User: The target is the bacterial protein-export protein SecB: MVQQKTQKPEETEKKEAVKSEGPEFAIQRLYVKDLSLETPNTPKIFLEAWEPQMNMDIGTDAGLVLEEGVREVVLKVTVTVKVKDKVAFLVEVKQAGIFMLKGFTEEQLHHMLGSFCPNILYPYAREVVTDAVVRAGFPQLYLAPVNFDALYEQQKEAKAKSAKKE

The starting minibinder is: QVSFRLSITIIIKRIGDDDGDGDEYEVNAYIKVDDDDDVEKIGAEKLTIPKDENVLSVAMQQFLIRYSKFFQ

Co-folded model of the target and the binder:
């Protein structure tokens, strides 16, 4: 009685590897890195007619690399409201995220860090600002949406013009 | 590294009452991008805003979105 092996040798079969060369994106963590609220002229500021002057500063920093393809992006939003040249409130939030960004070209990565990631962070930063302003006893403040792509593209054009003039 | 800064100033002054519909305001807005020394005035408008409405949120939403590409 002869035993016969029913399996084919597979040694010569090459599996075409599907390389994971396409871009990969993930939000690994979202957190408030810093939050401050100051109301230096209460309670008397509440007696003033509400004729506000608002300053809002929005900035990003995407320089911290945690490991290959993993970066912290920080969106800083600072809102100062004055009435009759007295500060009613000052709110500053640093909204941060840890992003996995693999398989992008350098140009694509630069765009992701300068536009796409800040756009993800901004709604969270807006909610923090709204909550803080209510906690300060002032009318709710709904920040406008921001077109981070328009801001990113203008920054690129300004840098290109400056390089040519030098 | 990627960084940028956007600075916005909105100034709201009450200039009178509208006939029963709310208060009339003068709104001025200014924008500055990065370290540019030039502050761009992006608009000035008179708005009628209902009493007890959130004047600063109304200015943010109705004014900046209409007049600046950075808010569209």
């Amino acid at each position: 009685m002869v035993q016969q092996k029913t399996q084919k040798p597979e040694e010569t079969e090459k599996k075409e590897a599907v390389k994971s060369e396409g871009p990969e994106f993930a939000i690994q963590r979202l957190y408030v890195k810093d939050l401050s609220l100051e109301t230096p002229n209460t309670p008397k500021i509440f007696l003033e007619a509400w004729e506000p002057q608002m300053n809002m500063d929005i900035g990003t920093d995407a320089g911290l690399v945690l490991e290959e393809g993993v970066r912290e992006v920080v969106l800083k939003v600072t809102v100062t409201v004055k009435v009759k040249d007295k500060v009613a409130f000052l709110v500053e939030v640093k909204q941060a995220g840890i992003f996995m960004l693999k398989g992008f070209t350098e140009e694509q990565l630069h765009h992701m860090l300068g536009s796409f990631c800040p756009n993800i962070l901004y709604p969270y930063a807006r909610e923090v600002v709204t909550d803080a302003v209510v906690r300060a006893g002032f009318p709710q403040l709904y920040l406008a949406p921001v077109n981070f792509d328009a801001l990113y593209e203008q920054q690129k054009e300004a840098k290109a013009k400056s390089a040519k003039k030098e | 590294q990627v960084s940028f800064r956007l600075s916005i100033t909105i100034i709201i002054k009450r200039i009178g009452d509208d006939d029963g519909d709310g208060d009339e305001y003068e709104v001025n807005a200014y924008i500055k991008v990065d370290d540019d020394d030039d502050v761009e005035k992006i608009g000035a408008e008179k708005l009628t805003i209902p009493k007890d409405e959130n004047v600063l949120s109304v200015a943010m939403q109705q004014f900046l979105i209409r007049y600046s590409k950075f808010f569209q």

Advisor: All structures and binding effects discussed here come from computer modelling, not from measurement.

User: What do p.Ser3Gly, p.Phe4His and p.Leu56Phe do together in the binder?

Advisor: They are predicted to diminish binding. Gly3 keeps a backbone hydrogen bond to the target's Gln155, but the more polar His4 gives up packing against Phe148. In the binder's helix, Phe56 trades the target's Met54 for Trp50 and Phe89, while neighbouring Ser57 loses its hydrogen bonds to the target. Either change could be responsible.

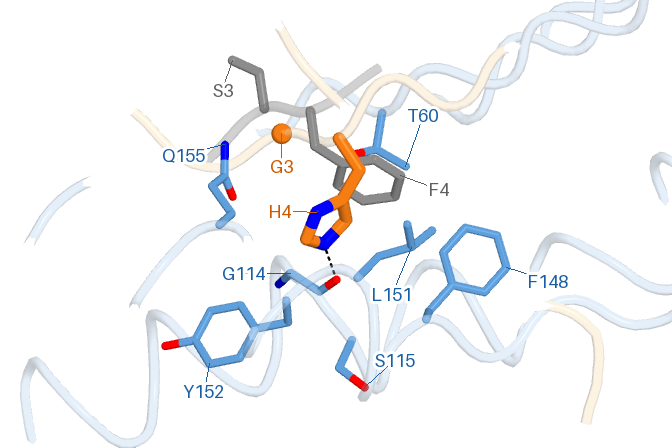
Close-up of p.Phe4His and p.Ser3Gly near Thr60, Phe148 and Gln155, with old side chains gray, new ones orange and target residues blue. Dashes in these pictures mark polar contacts in a single prediction; the text counts only contacts that most of the models share.

User: What about p.Ile8Ala, in the first strand?

Advisor: Predicted binding stays about the same, so the parent sequence is kept. Ala8 loses side-chain packing on the target's Met56 but still pairs with its backbone, which may be what matters here.

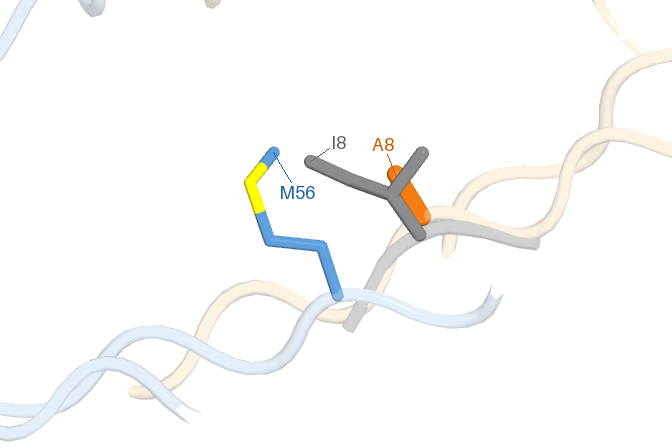
Position 8 with p.Ile8Ala, beside the target's Met56.

User: The next step combines the loop mutations p.Asp34Ile, p.Phe70His and p.Phe71Tyr.

Advisor: This is expected to reduce affinity. Phe70 pairs with the backbone of the target's Asn147 and rests on Ala150, Leu151 and Gln154, while Phe71 covers Ala144 and Val146. Their more polar replacements lose nearly all of this, a likelier cause than position 34, which is peripheral to begin with.

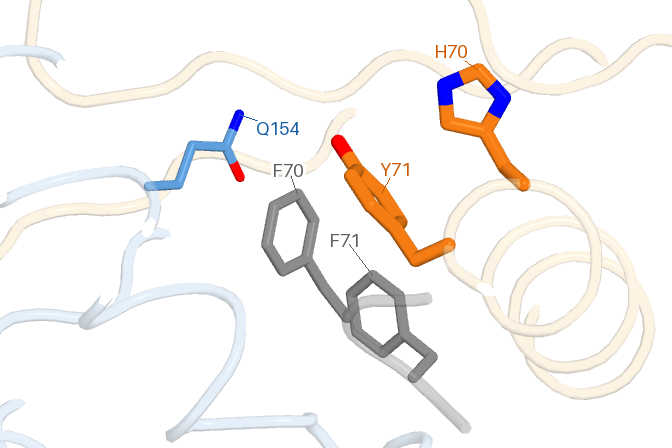
The mutations p.Phe70His and p.Phe71Tyr near the target's Gln154, with the old binder overlaid on the new pose.

User: And p.Phe4Asp with p.Ile12Trp and p.Met60Arg?

Advisor: The set is predicted to diminish binding. Trp12 preserves the contacts with the target's Pro52. However, Asp4 loses its pairing with Thr60 and its packing on Phe148 and Leu151, and Arg60 leaves Met54, Met56, Leu143 and Ala144. Charges probably suit these greasy patches poorly.

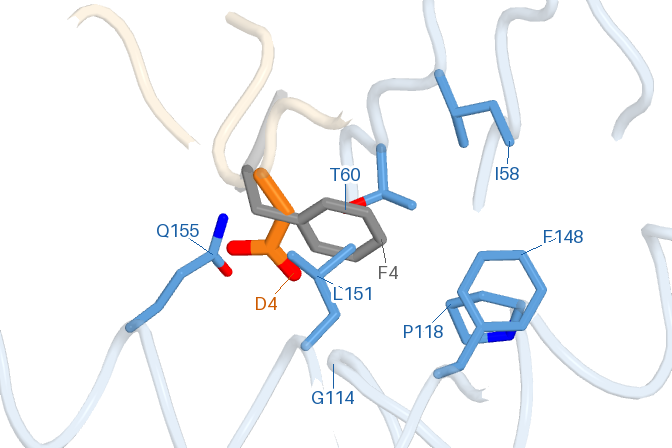
View of p.Phe4Asp among the target's Thr60, Phe148, Leu151 and Gln155.

User: How does p.Leu6Val fare in the first strand?

Advisor: Affinity is expected to hold steady. The shorter valine no longer packs on the target's Ile58, but still pairs with its backbone and offers Leu151 a nonpolar surface.

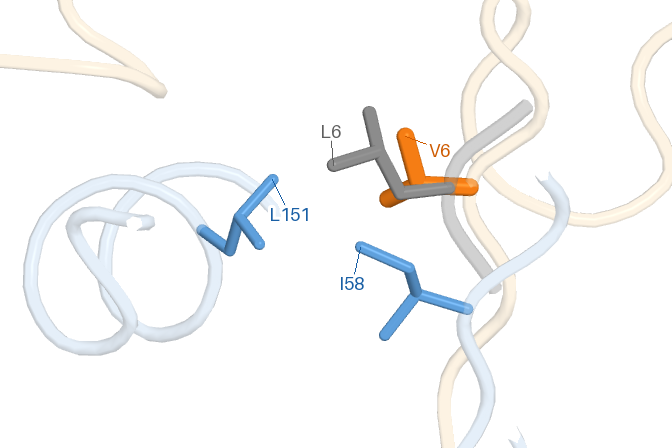
Position 6 with p.Leu6Val, next to the target's Ile58 and Leu151.

User: Further along that strand, what does p.Ile11Tyr do?

Advisor: It makes little difference to predicted binding. Both side chains lie against the target's Gln53, and the ring finds no additional partner.

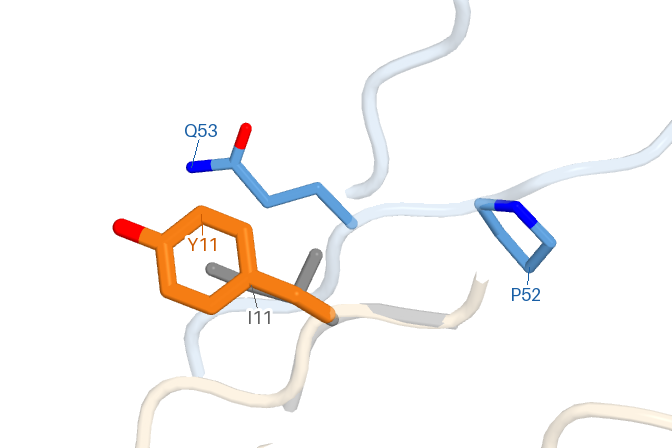
Close-up of p.Ile11Tyr with the target's Pro52 and Gln53.

User: What about p.Lys69Arg, in the C-terminal loop?

Advisor: No real change in affinity is expected. Lysine only grazes the target, whereas arginine forms a hydrogen bond to its Gln154. Such a bond may gain little if it competes with water.

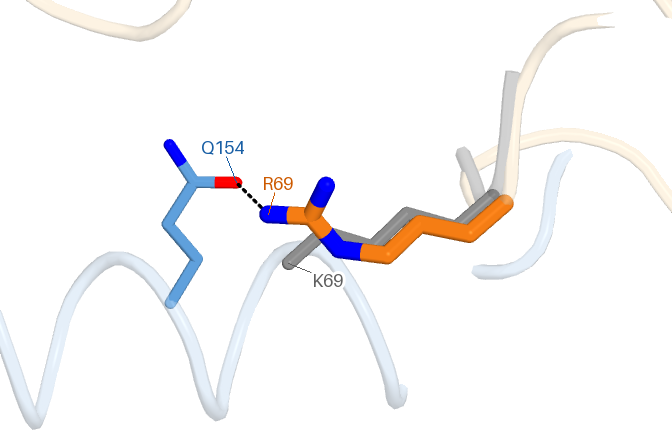
The mutation p.Lys69Arg beside the target's Gln154.

User: What happens with p.Phe4Trp, p.Met60Lys and p.Phe70Leu?

Advisor: Together they are predicted to diminish binding sharply, and the binder can no longer be placed reliably on the target. New contacts therefore cannot be described. All three original side chains sit on nonpolar target surface, so adding bulk, adding charge and removing a ring at once may disturb too many anchors.

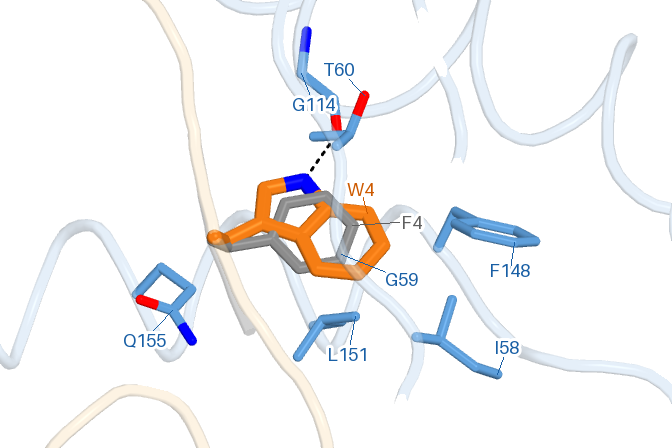
View of p.Phe4Trp with the target's Thr60, Phe148 and Leu151.

User: Next come p.Thr9Ser, p.Lys13Gln and p.Phe71Tyr.

Advisor: Reduced affinity is expected. The strand mutations alter little: Ser9 keeps the hydrogen bond to the target's Asn55, and Gln13 remains marginal. Tyr71 shifts from the target's Ala144 and Val146 to Asn147 and Ala150, and the binder's Phe70 loses its backbone pairing. That makes the tyrosine a suspect, though it is not tested alone.

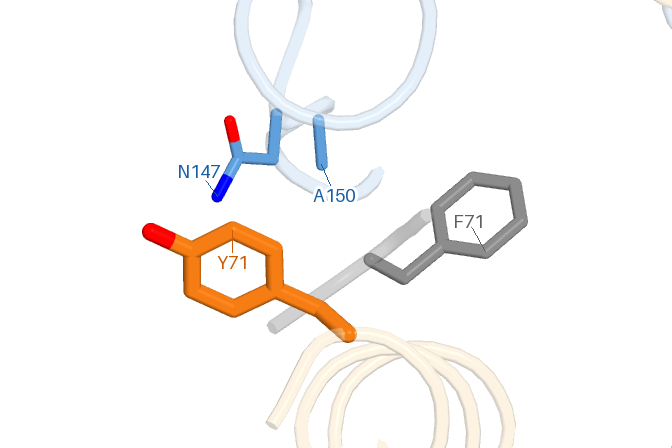
Close-up of p.Phe71Tyr near the target's Asn147 and Ala150, with the old binder overlaid on the new pose.

User: What about p.Ser3Asn, p.Val55Ile and p.Met60Pro?

Advisor: The trio is predicted to diminish binding. Asn3 and Ile55 retain their contacts with the target's Gln155 and Pro52, respectively. Pro60 merely brushes Tyr142 and Ala144, abandoning most of methionine's patch. Proline also lacks the backbone NH that a helix uses, so it may distort the binder.

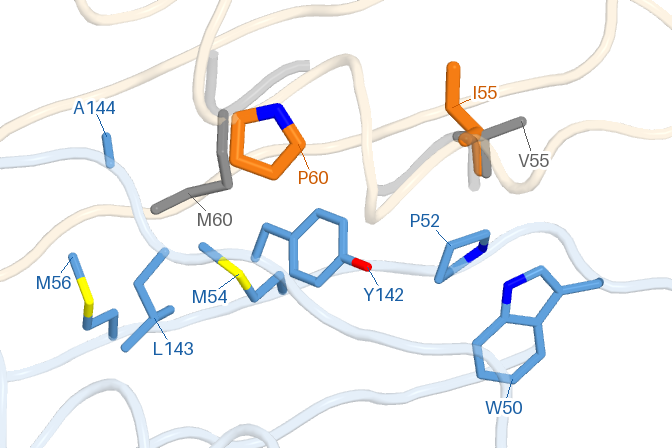
The mutations p.Met60Pro and p.Val55Ile with the target's Pro52, Met54, Tyr142 and Ala144.

User: And p.Val55Trp alone, early in the helix?

Advisor: It is expected to reduce affinity. Tryptophan keeps the contact with the target's Pro52 and adds Trp50, but the binder's Leu56 and Met60 lose packing on the target's Met54 and Met56, respectively. The large ring may keep the helix from seating closely.

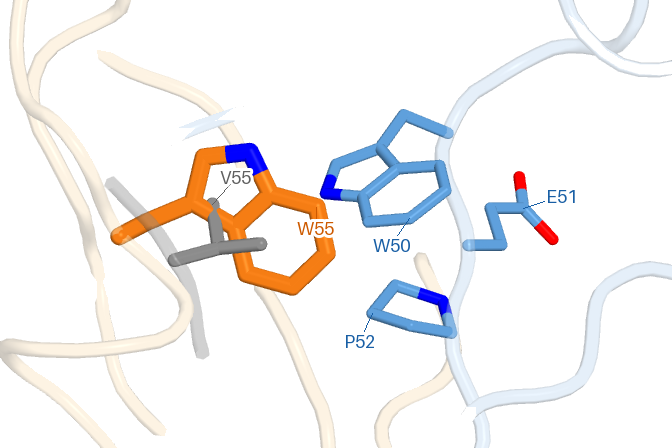
Position 55 with p.Val55Trp, beside the target's Trp50, Glu51 and Pro52.

User: What does p.Gln1Arg do at the N-terminus?

Advisor: Predicted binding is essentially unchanged. Glutamine makes only glancing contacts, and arginine rests on the target's Gly63 without forming a salt bridge to nearby Asp61.

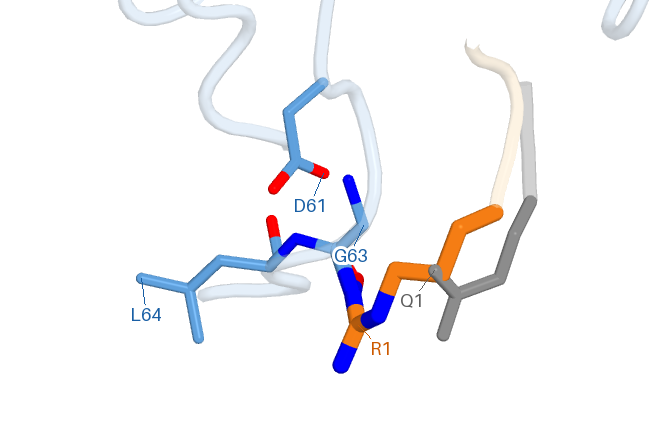
View of p.Gln1Arg near the target's Asp61, Gly63 and Leu64.

User: How about p.Ser57Asn, in the helix?

Advisor: This mutation is predicted to boost binding, and it joins the parent sequence. Like serine, asparagine hydrogen-bonds to the backbone of the target's Gln140 and Tyr142 and packs on Tyr142. The partners are the same, so the contacts alone don't explain the gain. The longer amide, with both donor and acceptor, may fit that backbone better.

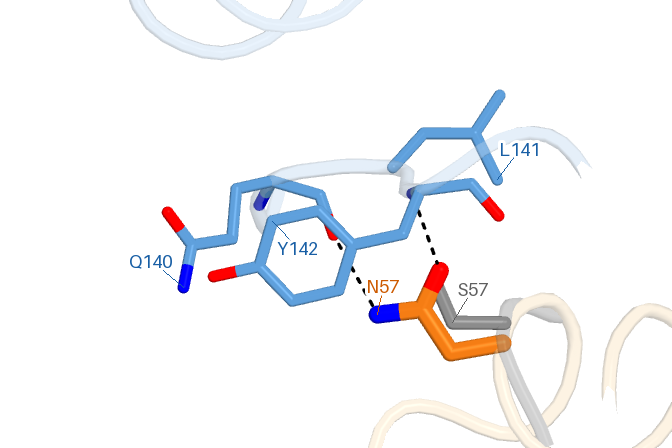
Close-up of p.Ser57Asn along the target's Gln140, Leu141 and Tyr142.

User: On that parent sequence, what does p.Phe71Trp do?

Advisor: It is expected to reduce affinity. The larger ring moves from the target's Ala144 and Val146 to Pro145. Although Trp71 gains a backbone hydrogen bond to Asn147, the binder's Ile65 and Phe70 both lose packing. Like the tyrosine variants, this suggests that phenylalanine fits the site best.

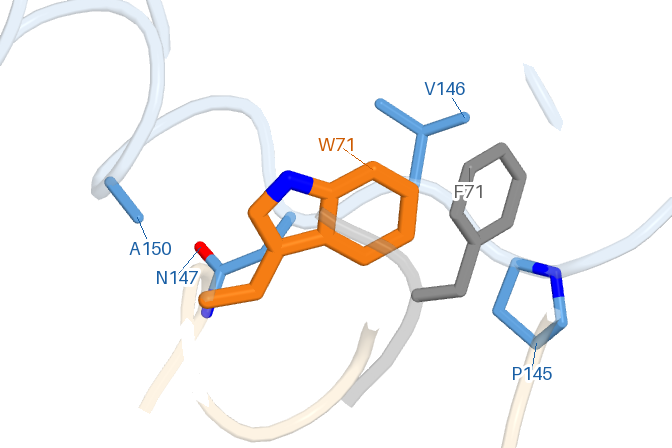
The mutation p.Phe71Trp near the target's Pro145, Val146 and Asn147, with the old binder overlaid on the new pose.

User: And p.Met60Gln?

Advisor: Affinity is expected to stay level, so the parent sequence retains methionine. Glutamine, similar in length and uncharged, still packs on the target's Met54 and Ala144. It loses Met56 and Leu143 but hydrogen-bonds to the backbone of Tyr142 and Ala144, apparently an even trade.

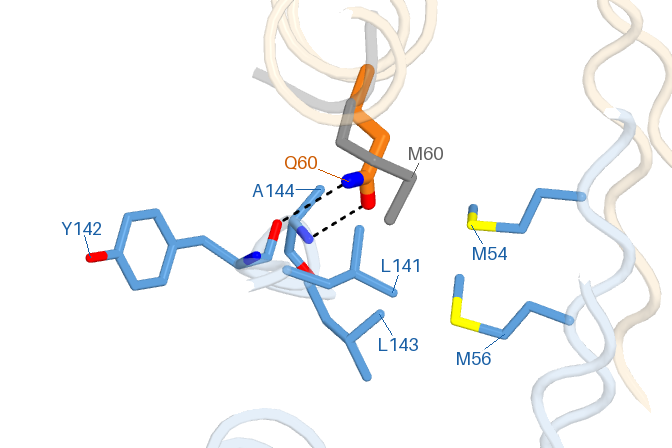
Position 60 with p.Met60Gln, among the target's Met54, Tyr142, Leu143 and Ala144.

User: What about p.Leu6Thr?

Advisor: Threonine is predicted to diminish binding. Like valine earlier, it keeps the pairing with the target's Ile58 and packs only on Leu151, though now the binder's Val33 also loses Leu151. Since valine has nearly the same shape and is tolerated, the hydroxyl in nonpolar surroundings is the likely cost.

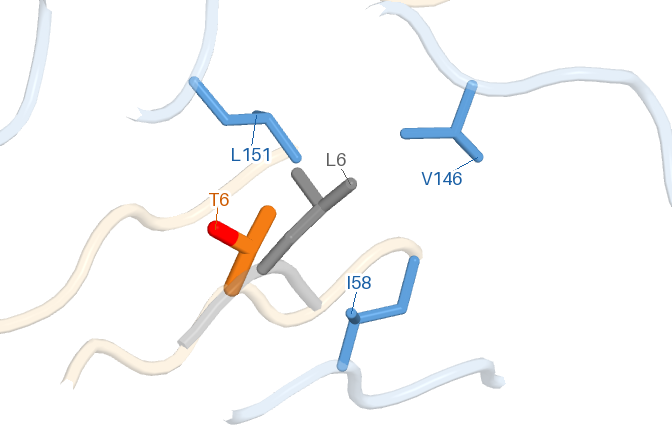
View of p.Leu6Thr with the target's Ile58, Val146 and Leu151.

User: What does p.Ile8Ala do with Asn57 present?

Advisor: Again, predicted binding hardly moves. A backbone hydrogen bond to the target's Asn55 disappears, but the pairing with Met56 persists, so a large side chain seems unnecessary.

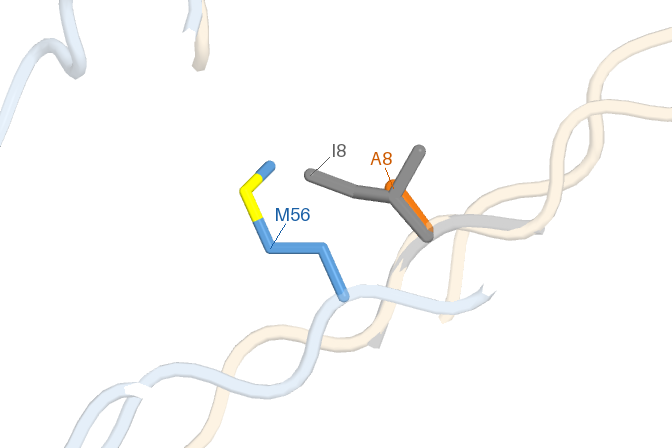
Close-up of p.Ile8Ala against the target's Met56.

User: The next step brings together p.Ile12Pro, p.Met60Gln and p.Ile65Gln.

Advisor: The combination is expected to enhance affinity, and all three enter the parent sequence. Pro12, lacking a backbone NH, gives up the hydrogen bond with the target's Pro52 but packs on both Pro52 and Gln53. Gln60 bonds to the backbone of Tyr142 and Ala144 while packing on Met54, Leu143 and Ala144, and Gln65 lets go of Pro145. Elsewhere, the binder's Leu6 reaches the target's Val146. Gln60 alone is neutral, so the gain presumably needs at least one of the other mutations, but the contacts don't show which.

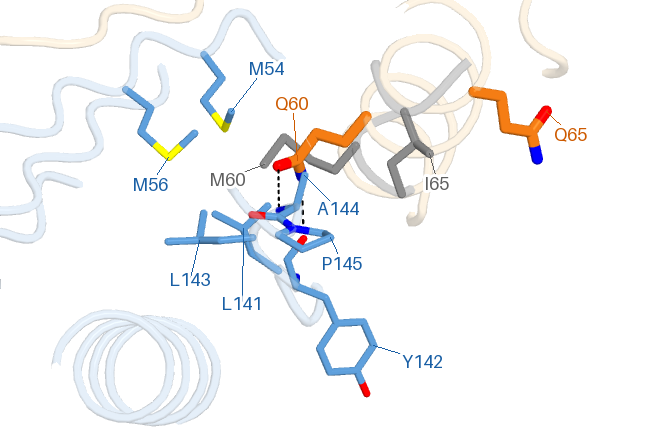
The mutations p.Met60Gln and p.Ile65Gln with the target's Met54, Tyr142, Ala144 and Pro145.

User: And p.Ser3Asn by itself?

Advisor: It is predicted to leave binding much as it is, and is not carried forward. Position 3 reaches the target's Gln155 through its backbone, which either residue can supply.

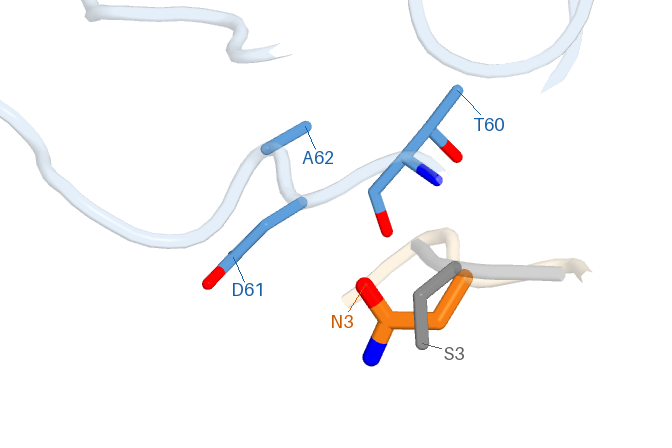
Position 3 with p.Ser3Asn, near the target's Thr60, Asp61 and Ala62.

User: Which design comes out best overall?

Advisor: It carries p.Ile12Pro, p.Ser57Asn, p.Met60Gln and p.Ile65Gln, has a confidently modelled interface, and is predicted to bind far better than the start: QVSFRLSITIIPKRIGDDDGDGDEYEVNAYIKVDDDDDVEKIGAEKLTIPKDENVLNVAQQQFLQRYSKFFQ

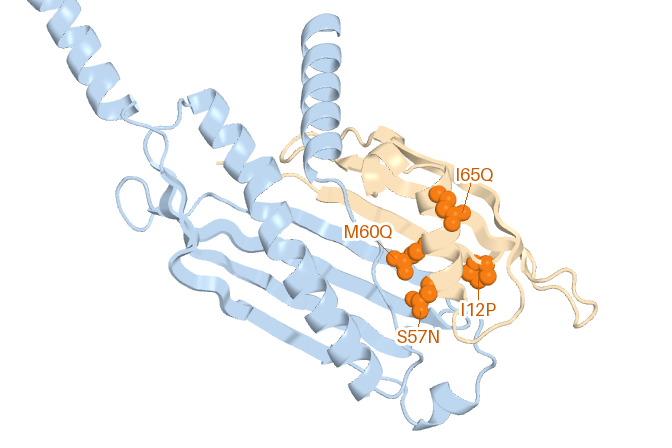
The whole final complex, with the target pale blue, the binder pale orange and side chains that differ from the start as orange spheres.

User: So what does SecB want from a binder?

Advisor: The predictions favor an extended segment whose positions 2, 4, 6, 8 and 10 pair with the backbone of the target's Ala62, Thr60, Ile58, Met56 and Met54. Position 6 needs a nonpolar side chain, leucine or valine, against the target's Leu151, while positions 1, 3, 8, 11 and 69 tolerate the changes tried. Phenylalanine is favored at 4, 70 and 71, around the target's Val146 to Leu151, although the evidence for 4 and 70 comes only from combined mutations.

In the helix, they favor a compact Val55, a nonpolar Leu56, and Asn57 hydrogen-bonding to the target's backbone at Gln140 and Tyr142. Position 60 takes a long, uncharged side chain, in the best design glutamine accompanied by Pro12 and Gln65. They argue against tryptophan at 55 or 71 and threonine at 6 and, less certainly, against tyrosine at 71, charge at 4 or 60, and proline at 60.